# Mutating a nanobody against a DUF3168 protein

The target was a DUF3168 domain-containing protein from Novosphingobium sp. 9U.

Target sequence: MMFDQALILRLKTLCRNVYLNEAPERYSLPCVIVSRIDVDPTIDLDGWDGTATSIYRIDTYAASAKDARALAVKIMADFKQWRDPSFQALDPAGITDVLDKTTVKKLYSTRMTWQVFGPLI

Starting nanobody, numbered sequentially along the chain: DVQLVESGGGLVQAGGSLGLSCAASGTISDLNLMGWYRQAPGKQREMVATSNRDGETVYADSAKGRFTISRDNAKNTVYLQMNSLKPEDTAVYYCNYLGWISDDTKRNYWGQGTQVTVSS

Structure prediction before any mutation:
């Protein structure tokens, strides 16, 4: 899907380390992890028109809560101005600060949920 | 500020090939996108291809399989190799740079454009 590639390229203007679905075994901070968590194709009485509403999770990770949040805010500001043929609408749907305690080192993240409407194919 | 110097372009017969280059200078951020857009008469400017410093690329559907974008990061230069050219590729081609000029300001820069004309 063209949006996935465009999203990764856009995010790499904001953070050098951008990973799809999960961080690699040897990751670097700060980083951004991107997942598409839902796709809802647009269907009406005439059937599917090739568009969908997709839900993406975009998580920023850093060594401090302040830095994770600052990166998330930077992404939000950038996406507010971002225009691209790969989507017709790009809207924030939720923002939560998270502390990951499951690792030896504490990892601070800001979890964002984004709604994207546009061509699926 | 960023300055873009484009070169290449010209007249070529259908089926032919042409290479474009664009060098960026000035305040160059590590986290940038460079690419090529084009505008035919009476049409809106459209993306042709973009690339980041790691060599990741996005192509317009009209360019896939025929055009190749590449970068020389040491020279901050982006190239567009255009093969199997068609008359509908006739347009002014613009170099684009998107990057940070300060901690909180990201800006687009555009070249002056170079004409590509593909004759039948």
């Amino acid at each position: 899907m063209m949006f996935d590639q465009a999203l990764i390229l856009r995010l790499k203007t904001l953070c050098r380390n951008v990973y799809l679905n999960e961080a690699p075994e040897r990751y670097s901070l700060p980083c951004v992890i991107v997942s598409r968590i839902d796709v809802d194709p647009t269907i009406d009485l005439d059937g599917w028109d090739g568009t969908a509403t997709s839900i993406y999770r975009i998580d920023t990770y850093a060594a401090s809560a302040k830095d994770a949040r600052a990166l998330a805010v930077k992404i939000m500001a950038d996406f507010k101005q971002w225009r691209d043929p790969s989507f017709q609408a790009l809207d924030p749907a939720g923002i939560t600060d998270v502390l990951d305690k499951t690792t030896v080192k504490k990892l601070y993240s800001t979890r964002m949920t984004w709604q994207v409407f546009g061509p699926l194919i | 500020d960023v300055q873009l110097v484009e070169s290449g372009g010209g007249l070529v017969q259908a089926g032919g090939s042409l290479g474009l280059s664009c060098a960026a200078s000035g305040t160059i951020s590590d986290l940038n996108l460079m690419g090529w857009y084009r505008q035919a008469p009476g049409k809106q400017r459209e993306m042709v291809a973009t690339s980041n410093r790691d060599g990741e690329t996005v192509y317009a559907d009209s360019a896939k399989g025929r055009f190749t974008i590449s970068r020389d990061n040491a020279k901050n230069t982006v190239y567009l190799q255009m093969n199997s050219l068609k008359p509908e590729d006739t347009a002014v081609y613009y170099c684009n740079y998107l990057g940070w000029i300060s901690d909180d300001t990201k800006r687009n820069y555009w070249g002056q454009g170079t004409q590509v004309t593909v004759s039948s």

Nothing here was measured in a lab: all structures and effects on binding are computational predictions.

## CDR2 and the base of CDR3

My guess from the prediction was that V58->T weakened binding. In the starting design, our baseline, the nanobody's V58 in CDR2 rested against Q5 and L9 on a target helix. Threonine has nearly the shape of valine but trades a methyl group for a hydroxyl, which probably made a poorer neighbor for the greasy L9. The mutant had no reliable pose to confirm this, and V58 stayed.

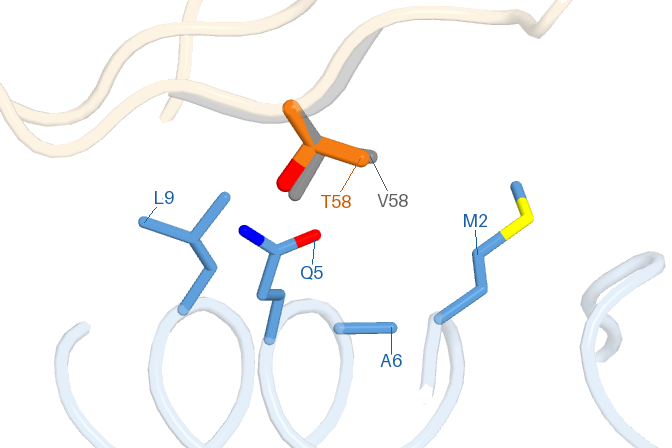
V58->T laid onto the baseline's pose near target M2, Q5, A6 and L9, with the old side chain in gray, the new one in orange and target residues in blue. Only one of the repeated predictions is pictured each time, with dashes for its possible hydrogen bonds; the description keeps to bonds found in a majority of the models.

The L98->M mutant was classified as reducing predicted affinity. The nanobody's L98, at the base of CDR3, only grazed the target's R10. Methionine is still nonpolar, but longer and more flexible. It gave no trustworthy bound structure, and so faint an original contact does little to explain the loss. The baseline kept leucine.

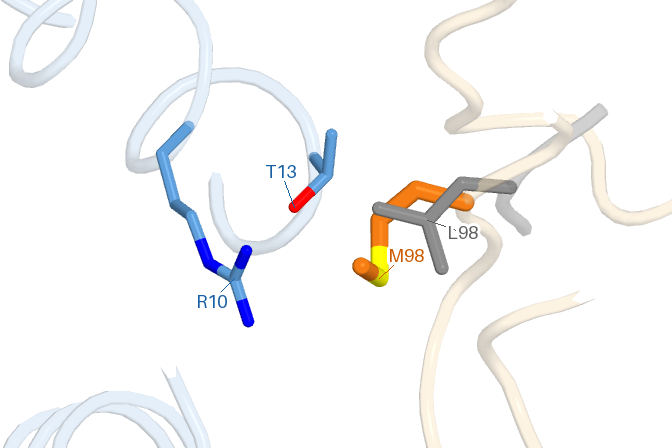
L98->M beside target R10 and T13.

## The leucines of CDR1

L31->D was flagged for a large predicted loss of affinity. The nanobody's L31 lay across target T13, L14, C15 and R16, where the helix runs into a loop. Aspartate might seem a natural partner for R16, but the neighboring D30 already formed a salt bridge with it. The mutant could not be placed with confidence, likely because a short, charged side chain could not replace leucine's broad packing. It was dropped.

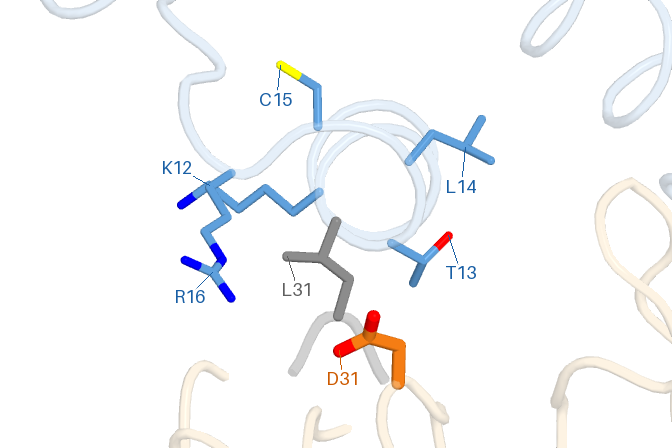
L31->D with target K12, T13, L14, C15 and R16.

Going by the model, L33->I weakened binding. The nanobody's L33 packed against L9 and T13, a turn apart on the target helix. Isoleucine is just as large and hydrophobic, but branches closer to the backbone. With the mutant's pose uncertain, I can only infer that shape mattered here. L33 remained.

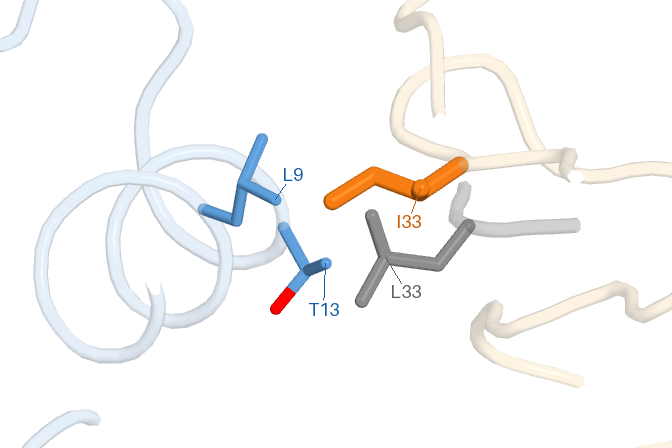
L33->I next to target L9 and T13.

## CDR3 and the target's charged patch

The L98->N mutant was classed as strongly affinity-enhancing in the prediction. Where leucine had brushed only the target's R10, asparagine lightly touched R10, T13 and D78. A small amide plausibly suited these polar surroundings better than either leucine or methionine.

The contacts also shifted elsewhere. The nanobody's framework residue Y37 gained a hydrogen bond to target D84 and packed against P85, while K106 in CDR3 settled against T13. Meanwhile, L31 lost its packing with target L14, and N52 lost its packing with L9. The benefit may have come from this resettling as much as from asparagine's own light contacts. L98->N became the baseline.

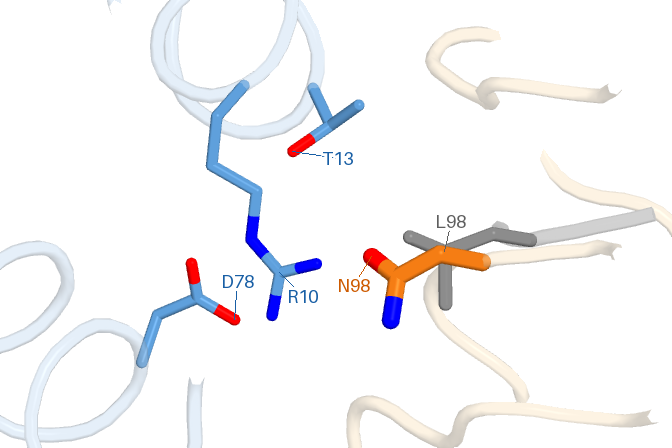
L98->N among target R10, T13 and D78.

K106->L drew a flag for a steep drop in predicted affinity. The nanobody's K106 formed a salt bridge with target D78, hydrogen-bonded to T13, and packed along T13, L14 and D78. It also sat near the like-charged R10. Leucine would remove that repulsion but can make neither polar bond, which was probably the greater cost. No dependable pose emerged, and lysine stayed.

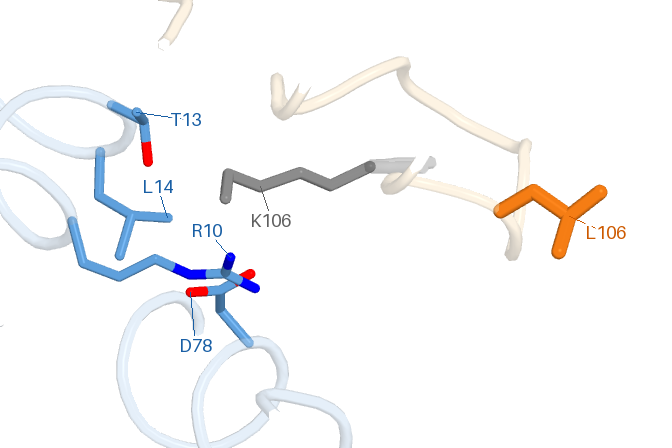
K106->L laid onto the baseline's pose, with target R10, T13, L14 and D78.

## Along the helix at L9 and K12

My reading of the prediction was that L33->F weakened binding considerably. In this baseline, the nanobody's L33 packed against target L9. Phenylalanine keeps the hydrophobic character but adds a broad, rigid ring that may not have fitted against the helix. The model found no convincing arrangement for this mutant, and it was set aside.

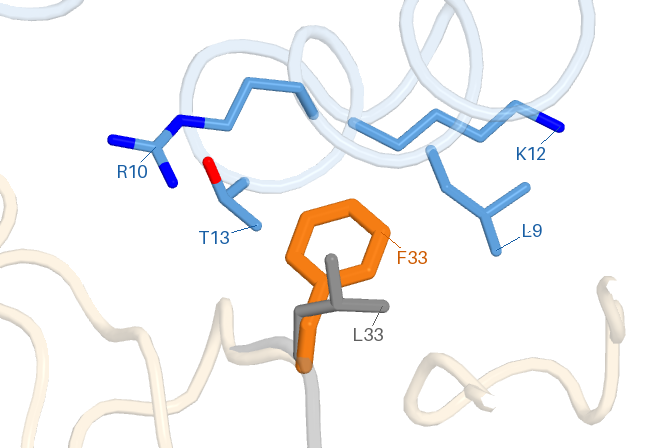
L33->F laid onto the baseline's pose, with target L9, R10, K12 and T13.

For the E56->V mutant, the computed classification was strongly affinity-reducing. E56 in the nanobody's CDR2 both lay against the target's K12 and formed a salt bridge with it. Valine has neither the reach nor the charge to do the same. The mutant's placement was unreliable, but losing that pairing is the likely explanation. E56 was retained.

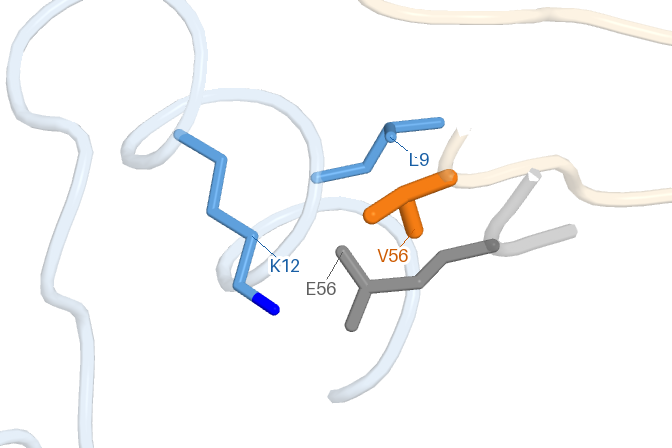
E56->V near target L9 and K12.

The flag on L33->K was a large loss of modelled affinity. This mutation replaced the nanobody's nonpolar contact with target L9 with a positive charge, close to the already positive R10 and K12. Both the poorer packing and the charge could have hurt, though there was no credible pose to separate them. The baseline was unchanged.

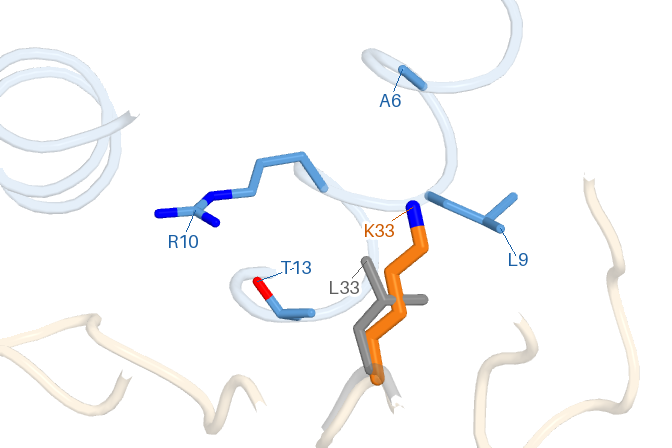
L33->K laid onto the baseline's pose, with target A6, L9, R10 and T13.

## Where the helices meet the loop

I took the prediction to mean that W100->E greatly weakened binding. W100 in the nanobody's CDR3 packed against target L14 and K74 and hydrogen-bonded to the backbone of T13. Glutamate could in principle pair with K74, but it lacks tryptophan's wide, flat surface and its ring hydrogen-bond donor. Those losses probably outweighed any attraction. The mutant had no well-defined pose, and W100 stayed.

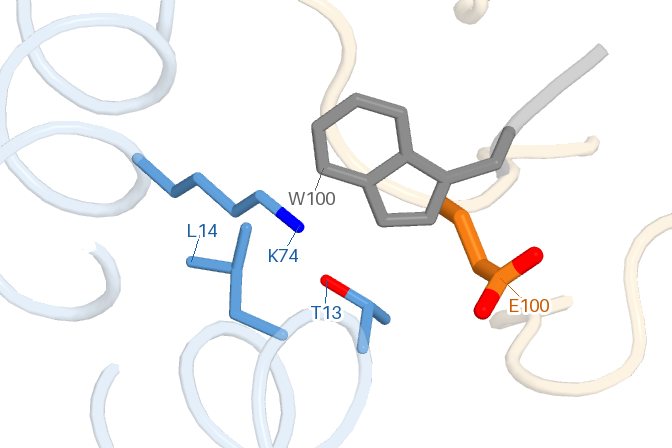
W100->E with target T13, L14 and K74.

The D54->N mutant fell in the strongly affinity-reducing class, as modelled. In this baseline, D54 in the nanobody's CDR2 formed a salt bridge with R16 on the target loop. Asparagine keeps almost the same shape while removing the charge, so the result suggests that the charge mattered. The mutant's own contacts could not be established, and aspartate was kept.

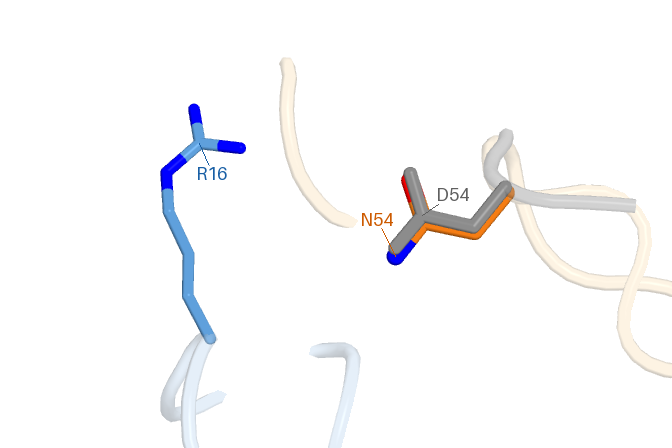
D54->N beside target R16.

## Around L9 and R10

L33->G raised a flag for a major predicted affinity loss. Glycine removed the side chain that the nanobody had rested on target L9, and may also have loosened the backbone. Again no pose was reliable, so leucine stayed. With isoleucine, phenylalanine and lysine also faring worse, the position appeared to need leucine's particular combination of size, shape and hydrophobicity.

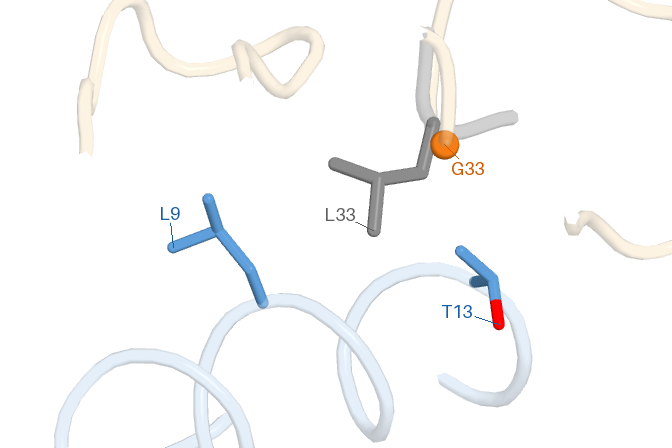
L33->G laid onto the baseline's pose, with target L9 and T13.

My guess, following the model, was that N108->D strengthened binding. N108 in the nanobody's CDR3 had no consistent contact with the target, whereas aspartate formed a salt bridge with R10. The added negative charge may also have eased the repulsion between R10 and the nanobody's K106. Over in CDR1, D30 recovered the salt bridge with target R16 seen in the starting design. This mutant, carrying both L98->N and N108->D, became the baseline.

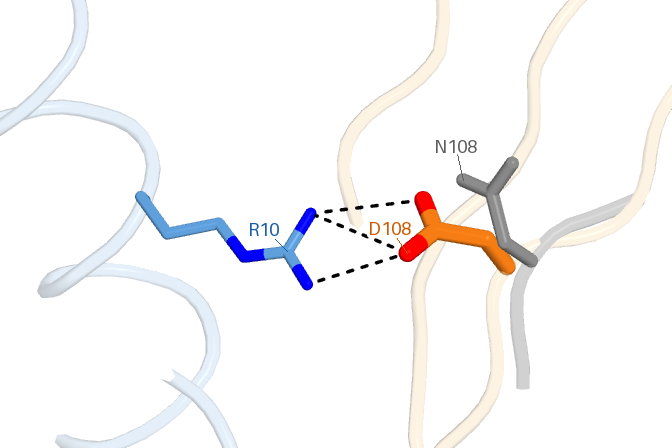
N108->D beside target R10.

## Polar contacts in CDR2 and CDR3

The prediction classified the N52->S mutant as strongly affinity-reducing. N52 in the nanobody's CDR2 had only skimmed target L9 and K12, while the smaller serine packed against K12. Elsewhere, the nanobody's D54 gained a salt bridge with K12 and L31 regained its packing on L14, but N98 lost its packing on R10. These contacts do not readily explain so large a drop, a reminder that new contacts need not mean a better design. N52 was kept.

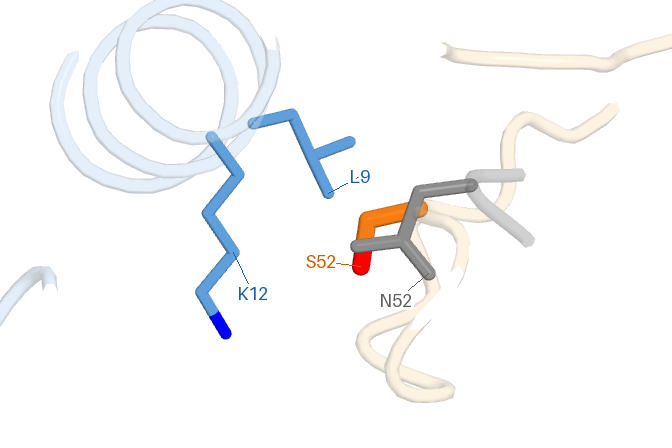
N52->S near target L9 and K12.

K106->L, now made on the baseline containing D108, was flagged for a large loss of predicted affinity. The nanobody's lysine still bridged to target D78, hydrogen-bonded to T13, and packed against both as well as L14. Leucine once more gave no reliable pose and was rejected. Seeing this on both backgrounds suggested that lysine's polar bonds were worth its closeness to R10.

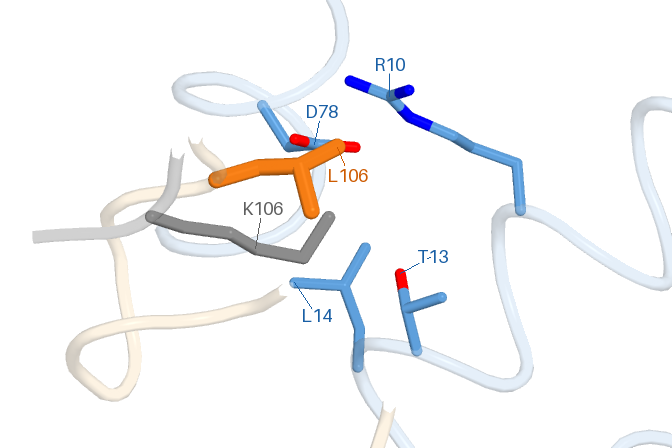
K106->L laid onto the pose of the D108 baseline, with target R10, T13, L14 and D78.

## What this target wants from a binder

The best design carried L98->N and N108->D. It was predicted to bind far better than the starting nanobody, and its interface was modelled with confidence.

Final sequence: DVQLVESGGGLVQAGGSLGLSCAASGTISDLNLMGWYRQAPGKQREMVATSNRDGETVYADSAKGRFTISRDNAKNTVYLQMNSLKPEDTAVYYCNYNGWISDDTKRDYWGQGTQVTVSS

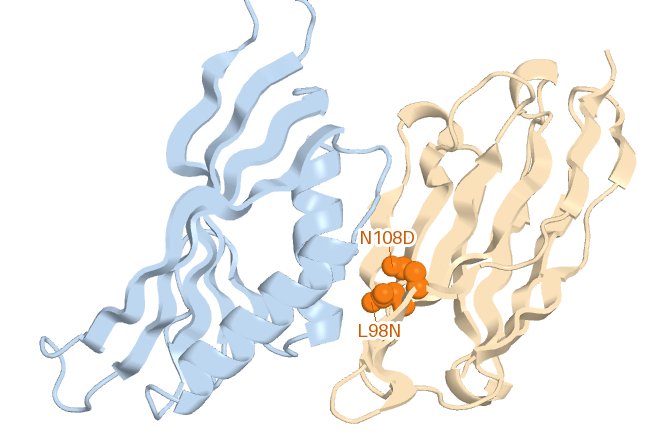
The whole final complex, with the target in pale blue, the nanobody in pale orange and the side chains that differ from the start as orange spheres.

The predictions favor well-fitted nonpolar side chains along the target helix from Q5 to L14 and into the following loop. On the nanobody, that means V58 and L33 against L9, L31 across T13, C15 and R16, and W100 against L14 and K74, with its hydrogen bond to the T13 backbone. The framework also took part, with M47 against target M2 and Y37 against D84 and P85, although neither was mutated.

Around that core, the predictions favor complementary charges: the nanobody's D30 with target R16, E56 with K12, D108 with R10, and K106 with D78. They prefer a small polar asparagine at position 98 to leucine or methionine. They also support keeping N52 and D54, although neither made a firm contact in the final model.

The predictions argue against putting charges in place of L31, L33 or W100, and against neutralizing D54, E56 or K106. Even conservative swaps at L33 and V58 fared worse. Both predicted gains came from positions that had made little or no contact, when they were given side chains suited to the polar patch around the target's R10.